# Redesigning a minibinder for a LIM zinc-binding protein

The target is a LIM zinc-binding domain-containing protein from unclassified Erysipelotrichaceae.

Target sequence: MAKKIKTTNGWIAYMLNEKEILKLKEVHCFGSVCDSCNNHLTKGYYVPILNHCMCEHCFMDWEKISRYCERDVKYEQQNIKWFESWLVYLGNENRYNTR

Starting minibinder: NPEEEFMRGKYAEAKRFFEELRKALKGNEEAVKLLNSLIKLAEQLQKGSTPAVQDYFIFRMKKLKKYVGDTAPDEFIKRLERHLNFFAEYRANQ

Structure prediction before any mutation:
Amino acid sequence: MAKKIKTTNGWIAYMLNEKEILKLKEVHCFGSVCDSCNNHLTKGYYVPILNHCMCEHCFMDWEKISRYCERDVKYEQQNIKWFESWLVYLGNENRYNTR
Amino acid sequence: NPEEEFMRGKYAEAKRFFEELRKALKGNEEAVKLLNSLIKLAEQLQKGSTPAVQDYFIFRMKKLKKYVGDTAPDEFIKRLERHLNFFAEYRANQ
């Protein structure tokens, strides 16, 4: 399951391992490349405020320059809800497969 | 909303510029990667301009300028600077 974290500037992010990225690609949620550098993505971060999947390097670069803005919180929350609905779906799919 | 339509056009102009620059720099893999990122950001901003995404877009354009400033043709650098200055000023006035 993706690990939900909070960045130092107050934004939410999700740490994703390779298995999770592949599952999200299969459902067309994201491709398997970093949205910032286009390198192949084996593990990384989903960043709701950007609606990006990012490799660790790009995520760290973004985190250093990011600024928290209350006007964007609604957009971030929309993307969080959308992404978490995919995580619930993929988790429930696994449960049904083991029943 | 006229402001949203105006900005949508500005992001579309920037996207077309990045596509042109990508062709001009096709042998430079790192520049192409940066330009692909900028094209995606411009497409995203056309759908809705958010301050956080604007800040990241501006950051990535500054990175591109620094990376290619010595090697890209002067006319492309001037155009990049025009786009960068426009978006930076627009963001600063919000």

Nothing here has been measured in a lab: every structure and every effect on binding is a computer prediction.

1. The first change is p.Ser37Gln, in the binder's second helix, where serine rests against target Ser36. What happens to predicted binding is that it goes down. The model cannot place the variant reliably, so its contacts are unknown, though a long polar side chain may suit this spot poorly. The starting sequence remains the working design.

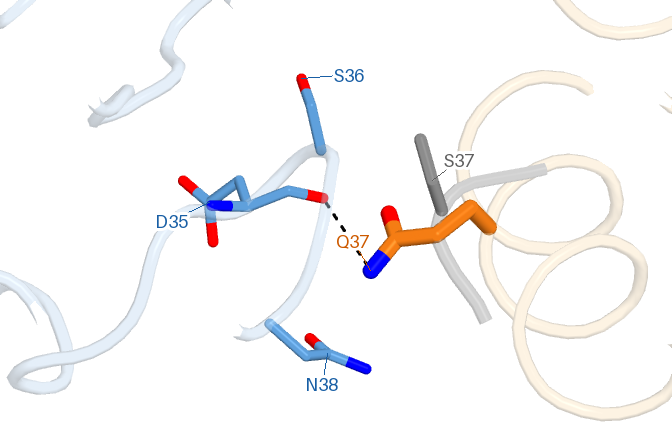
The p.Ser37Gln change near target Asp35, Ser36 and Asn38, with the old side chain gray, the new one orange and target residues blue. Dashes in these pictures mark polar contacts in a single prediction; the text follows the consensus of the predictions, so the two can differ.

2. Next, p.Lys40Glu reverses the charge of a binder lysine that forms a salt bridge with target Asp35. Against the target, this variant is predicted to perform worse than the working design. No dependable complex emerges, but swapping an attractive pair for two neighboring acids is a likely cause. Lysine stays.

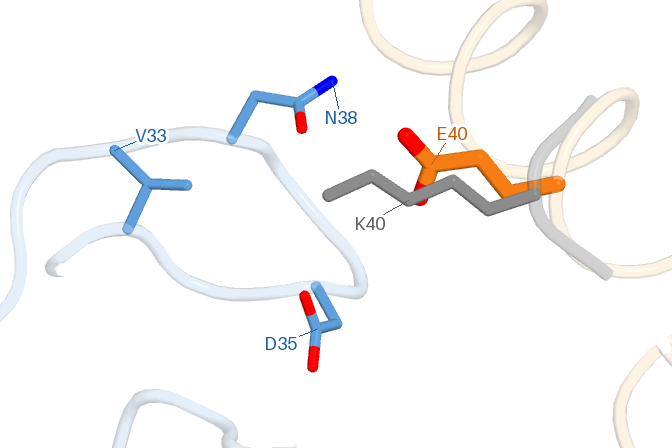
The p.Lys40Glu change beside target Val33, Asp35 and Asn38.

3. In the third helix, p.Phe59Ala removes a ring that leans on target Ile65. Introducing it leaves the binder's predicted affinity about the same. Alanine still touches Ile65, suggesting that this contact needs little bulk. Elsewhere, binder Lys40 trades its salt bridge for a hydrogen bond to target Asn38, and binder Pro51 leaves target Cys69. The change is not kept.

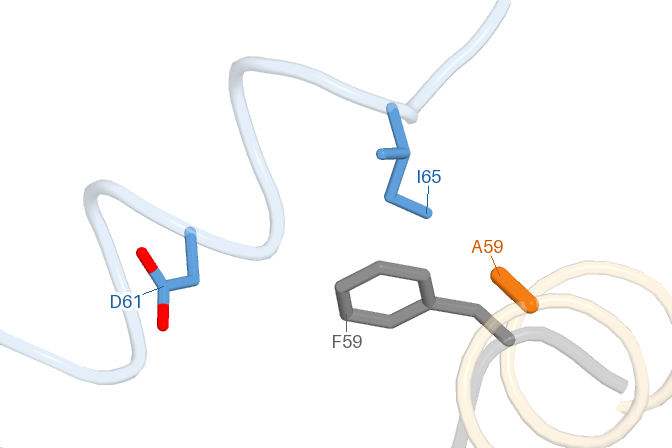
The p.Phe59Ala change with target Asp61 and Ile65.

4. With p.Lys33Met, the binder gives up a second-helix lysine that touches target Cys37 and hydrogen-bonds to Asn39. Predicted binding stays roughly put. Methionine only grazes that target loop, so the lysine's contacts appear dispensable. Binder Phe59 also gains contact with target Asp61, while binder Thr50 loses target Tyr75. The working design is unchanged.

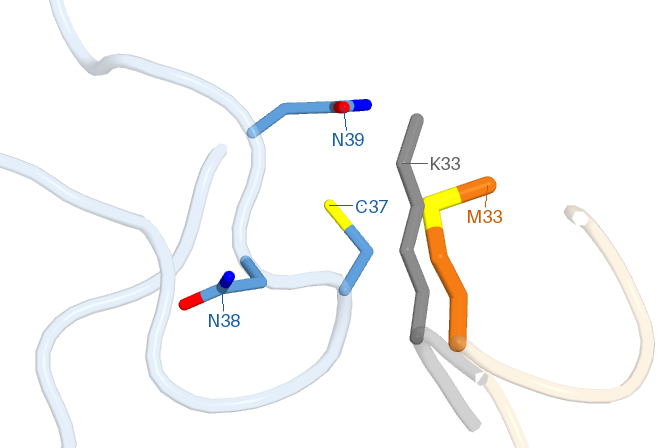
The p.Lys33Met change near target Cys37, Asn38 and Asn39.

5. The change p.Tyr56Glu replaces a third-helix tyrosine that hydrogen-bonds to target Ser36 and nestles against Leu50, His52 and Trp62. In the model, the variant performs worse than the working design and is dropped. Its placement is uncertain, but glutamate probably covers less of this largely nonpolar patch and brings a charge that is costly to bury.

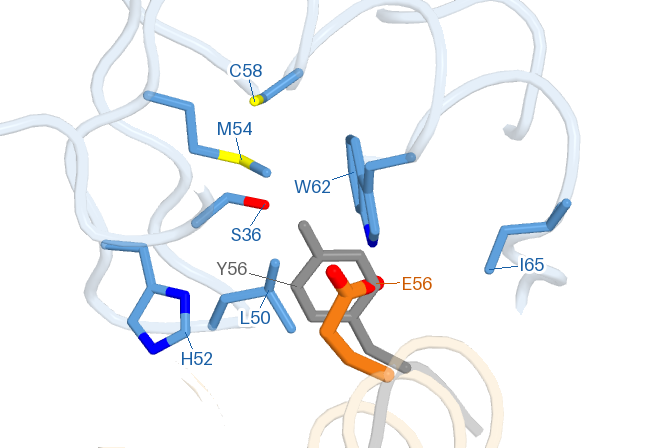
The p.Tyr56Glu change among target residues including Ser36, Leu50, His52 and Trp62.

6. At the same position, p.Tyr56Arg puts a positive charge in place of the ring lying against target Leu50, His52 and Trp62. Introducing it lowers predicted affinity, again without a reliable bound structure. Since both charges fare worse, the patch seems to prefer a neutral aromatic side chain. Tyrosine stays.

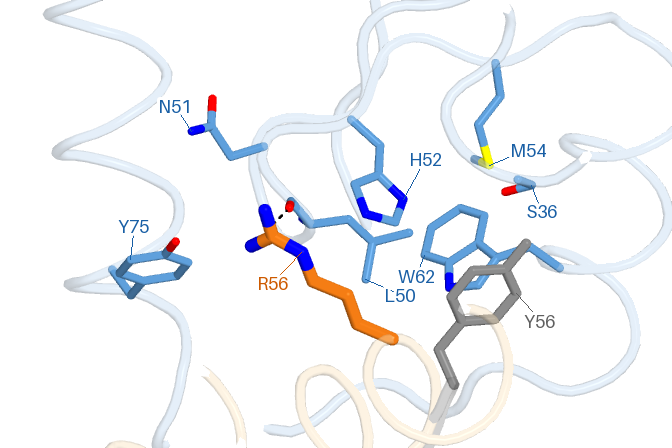
The p.Tyr56Arg change among target residues including Leu50, His52, Trp62 and Tyr75.

7. Back in the second helix, p.Gln44His replaces a glutamine that hydrogen-bonds to the target's Leu50 backbone, His52 and Tyr75. Computed binding goes down, and the change is discarded. The new contacts cannot be trusted, but a rigid ring probably cannot put its donor and acceptor where glutamine's amide does.

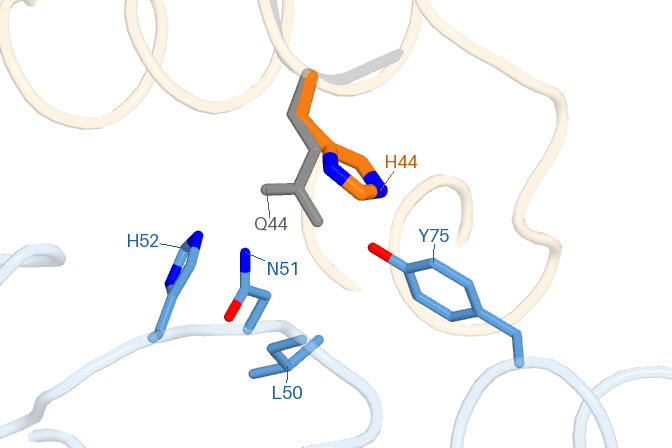
The p.Gln44His variant laid onto the earlier design's pose, with target Leu50, Asn51, His52 and Tyr75.

8. This step pairs two changes, p.Ser37Leu/p.Thr50Ile. The serine touches target Ser36, and the threonine, in the loop before the third helix, touches target Tyr75. The variant is predicted to outperform the working design and takes its place. Leucine keeps the Ser36 contact, while isoleucine reaches target Asp72 as well as Tyr75. Binder Lys40 gains a hydrogen bond to the target's Asp35 backbone and binder Phe59 meets target Asp61, although binder Tyr56 loses target His52 and binder Arg60 loses its bond to the Ser36 backbone. Extra nonpolar packing may explain the gain, but neither change can be credited alone.

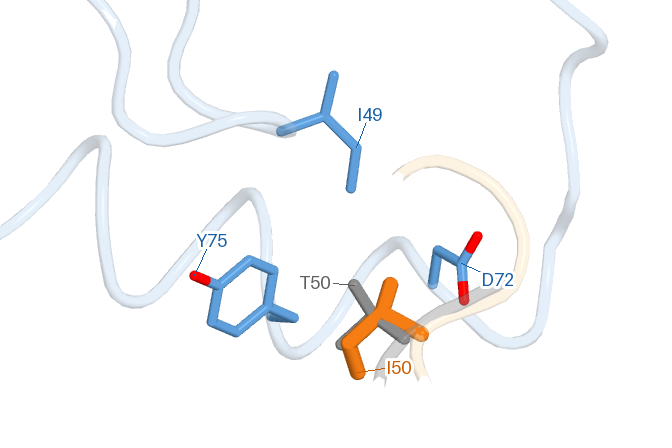
The p.Thr50Ile change with target Ile49, Asp72 and Tyr75.

9. The change p.Gln44Asn shortens by one carbon the side chain that still hydrogen-bonds to the target's Leu50 backbone and His52. Introducing it sharply lowers predicted affinity, leaving no trustworthy complex. Together with the histidine result, this suggests that the site needs an amide with glutamine's reach. Glutamine stays.

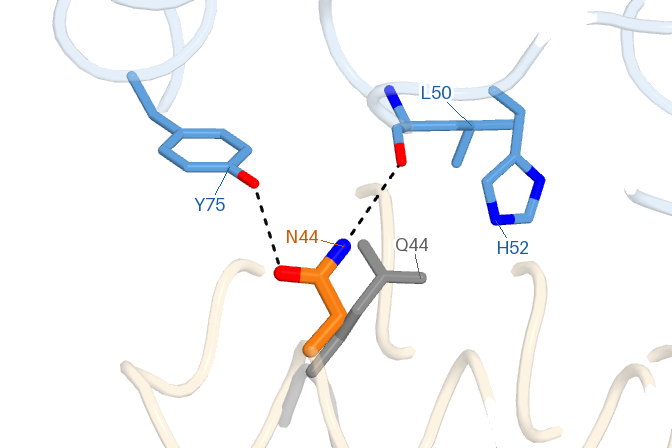
The p.Gln44Asn change near target Leu50, His52 and Tyr75.

10. Another pair, p.Leu37Tyr/p.Asp55Glu, alters the leucine resting on target Ser36 and a third-helix aspartate salt-bridged to target Arg67. Modelled binding goes down, and neither change is kept. Either larger side chain could be a poor fit, but with no dependable structure, this step cannot separate them.

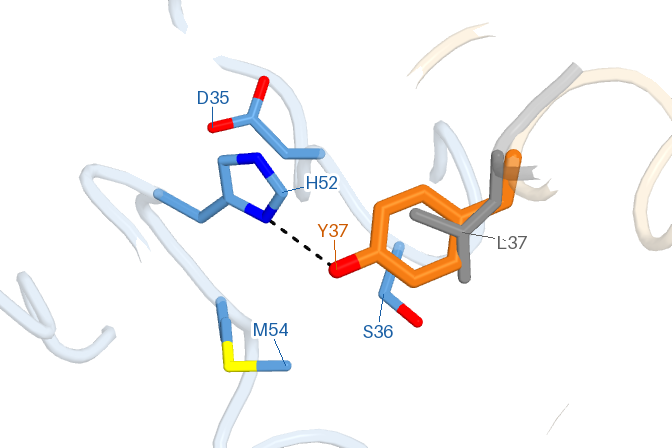
The p.Leu37Tyr change with target Asp35, Ser36, His52 and Met54.

11. In the binder's loop, p.Gly48Gln adds a side chain where glycine makes no lasting contact with the target. The variant performs better in the model and becomes the working design. Glutamine lies against target Tyr75, which binder Ile50 also touches, so the gain probably comes from covering more of that ring.

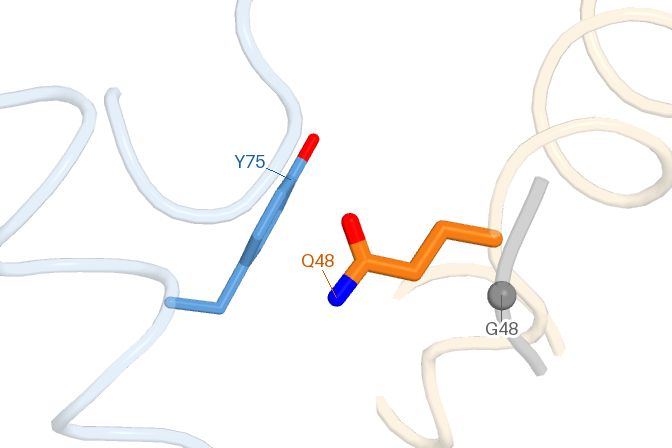
The p.Gly48Gln change beside target Tyr75.

12. Next, p.Phe59His exchanges the ring touching target Asp61 and Ile65 for a smaller, polar one. Introducing it raises predicted affinity, and it is carried forward. Histidine keeps both contacts and hydrogen-bonds to Asp61, which also gains a salt bridge from binder Arg60. Binder Arg91 is no longer close to target Arg71. Given that alanine made little difference, polarity beside the target's acid may matter more than bulk.

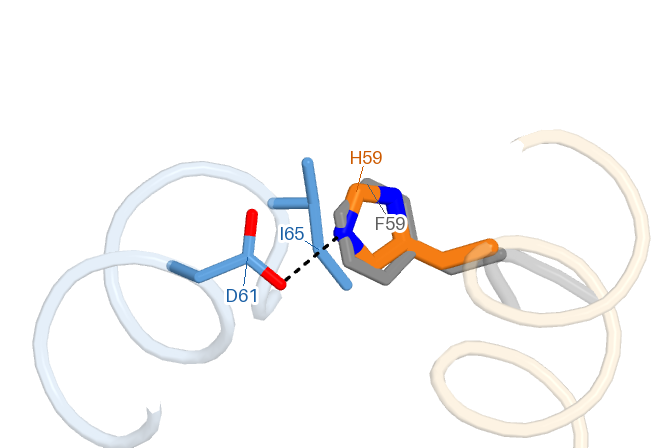
The p.Phe59His change with target Asp61 and Ile65.

13. The change p.Leu41Ser replaces a second-helix leucine that now only brushes target His52. Predicted binding goes down steeply, and the model finds no convincing complex. So light a contact does not explain the loss. Leucine may instead support the binder's own fold, since serine is less hydrophobic and less favorable in helices. Leucine stays.

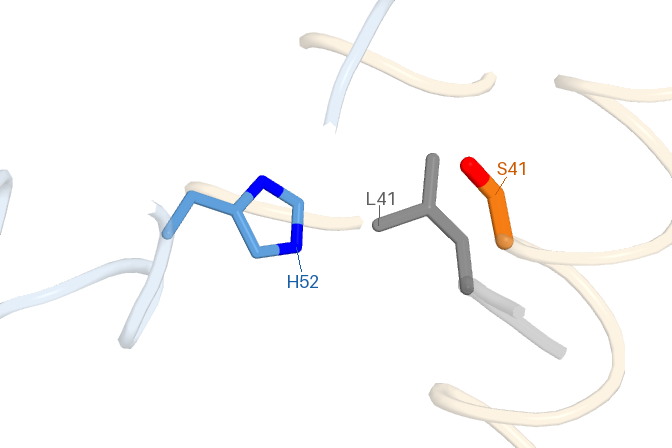
The p.Leu41Ser change near target His52.

14. At the start of the third helix, p.Pro51Leu replaces a proline that sits against target Asp72. The variant is predicted to do better than the working design and succeeds it. Leucine touches target Cys69, Arg71 and Asp72, and its backbone hydrogen-bonds to Asp72. Proline has no backbone NH to donate, so both that bond and the wider packing plausibly help. The gain comes even though binder His59 loses its contacts with target Asp61, and binder Tyr56 loses one with target Met54.

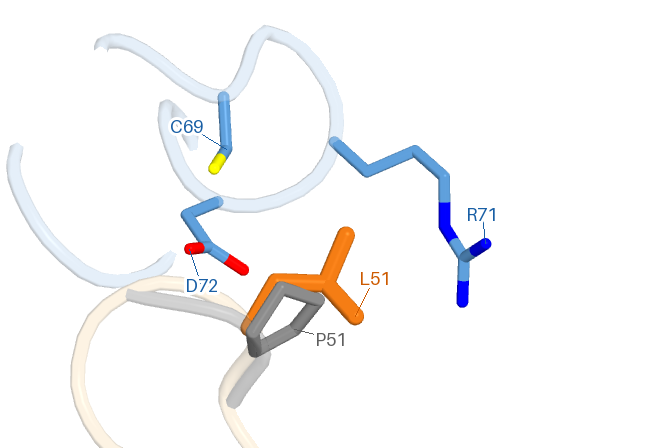
The p.Pro51Leu change with target Cys69, Arg71 and Asp72.

15. At the binder's C-terminus, p.Gln94Glu puts an acid where glutamine just skims target Arg71. Introducing it keeps predicted affinity about level. Glutamate does form a salt bridge with Arg71, but such a pair may be worth little at a chain end that is probably mobile and wet. The change is not adopted.

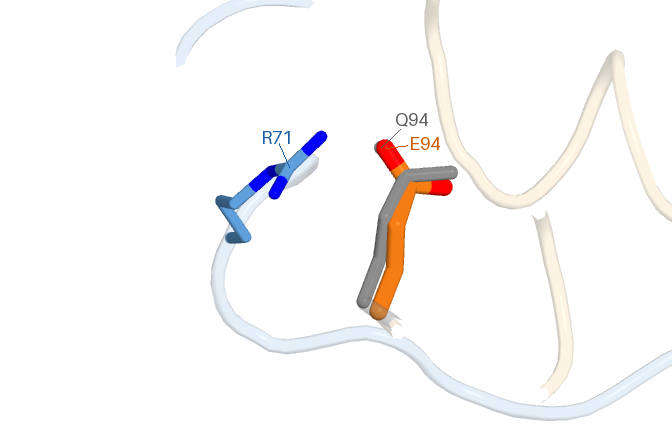
The p.Gln94Glu change beside target Arg71.

16. With p.Gln48Asn, the binder's loop residue lying on target Tyr75 becomes shorter. Computed binding stays about where it is. Asparagine makes only glancing contact with the ring, so packing may not be the whole reason that replacing glycine helped. A less floppy loop could also contribute. The working design keeps glutamine.

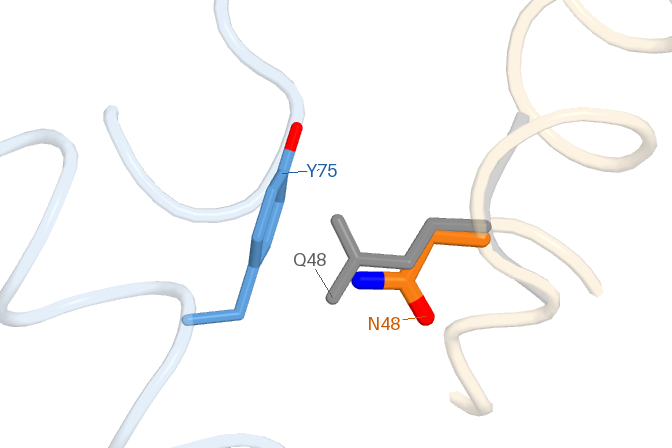
The p.Gln48Asn change beside target Tyr75.

17. Now p.Asp55Glu comes alone, lengthening the acid that rests on target Arg67 and forms a salt bridge with it. The variant is predicted to perform worse than the working design. Glutamate keeps both interactions and adds a hydrogen bond to the Arg67 backbone, so the contacts do not explain the result. Holding a more flexible side chain in place may carry a cost. Aspartate stays.

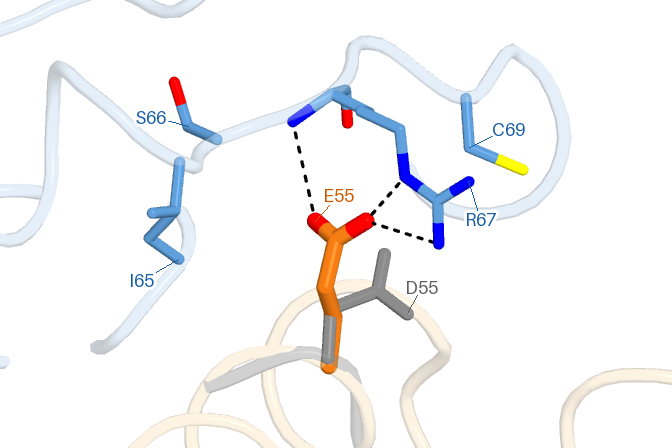
The p.Asp55Glu change with target Ile65, Ser66, Arg67 and Cys69.

18. The change p.Ala52Glu replaces a third-helix alanine that touches target Ile49 and hydrogen-bonds through its backbone to target Asp72. Introducing it greatly lowers predicted affinity. Glutamate keeps those contacts, reaches target Trp11, Trp62 and Ser66, and hydrogen-bonds to Trp62. Meanwhile, binder Lys40 loses its bond to the target's Asp35 backbone, and binder Leu51 loses target Cys69. Burying a charge in a tight, mostly nonpolar pocket probably costs more than the added contacts repay. Alanine stays.

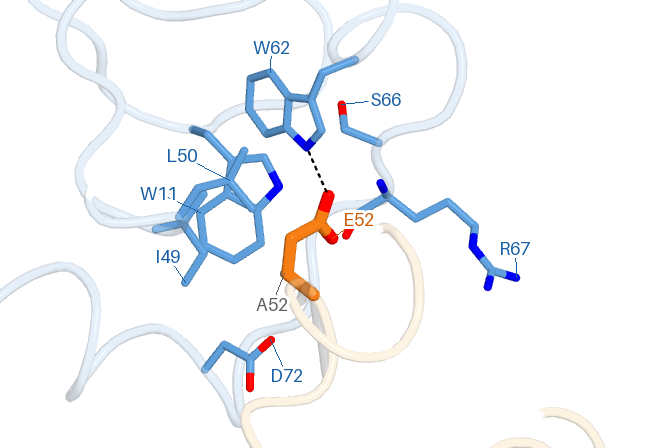
The p.Ala52Glu change among target residues including Trp11, Ile49, Trp62 and Ser66.

The best design overall is the one from step 14, carrying p.Ser37Leu/p.Gly48Gln/p.Thr50Ile/p.Pro51Leu/p.Phe59His. It is predicted to bind far better than the starting design, and its interface is modelled with confidence.

Final sequence: NPEEEFMRGKYAEAKRFFEELRKALKGNEEAVKLLNLLIKLAEQLQKQSILAVQDYFIHRMKKLKKYVGDTAPDEFIKRLERHLNFFAEYRANQ

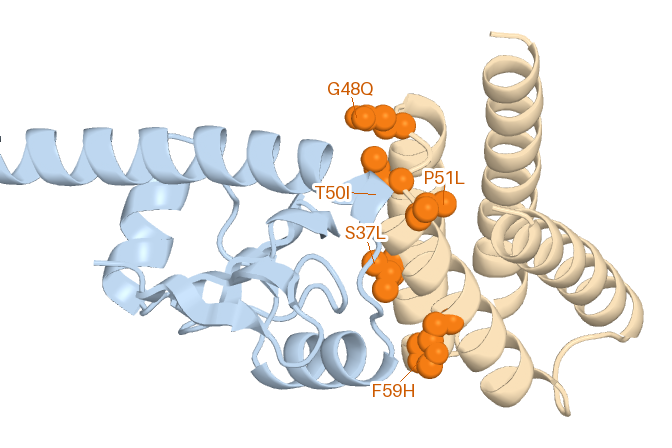
The whole final complex, with the target pale blue, the binder pale orange and side chains that differ from the start as orange spheres.

For this target, the predictions favor a binder anchored by a few closely fitted residues. Binder position 44 wants glutamine, to bond with the target's Leu50 backbone and His52, and position 56 wants tyrosine against target Leu50 and Trp62. Position 52 does better small and uncharged beside target Ile49. Two charge pairs complete this core: binder Lys40 with target Asp35, and binder Asp55 with target Arg67.

Around the core, the predictions favor an amide side chain over glycine at binder position 48, leucine over proline at 51, and histidine at 59. Binder Leu37 and Ile50 are favored as a pair, and Leu41 is worth keeping despite its minimal contact. The changes tried at binder positions 33 and 94 make little predicted difference.

The predictions argue against a charge at binder position 56, glutamate at 40 or 52, glutamine at 37 and serine at 41. They also discourage two seemingly mild swaps, shortening the binder's Gln44 and lengthening its Asp55, where a single carbon is enough to weaken modelled binding.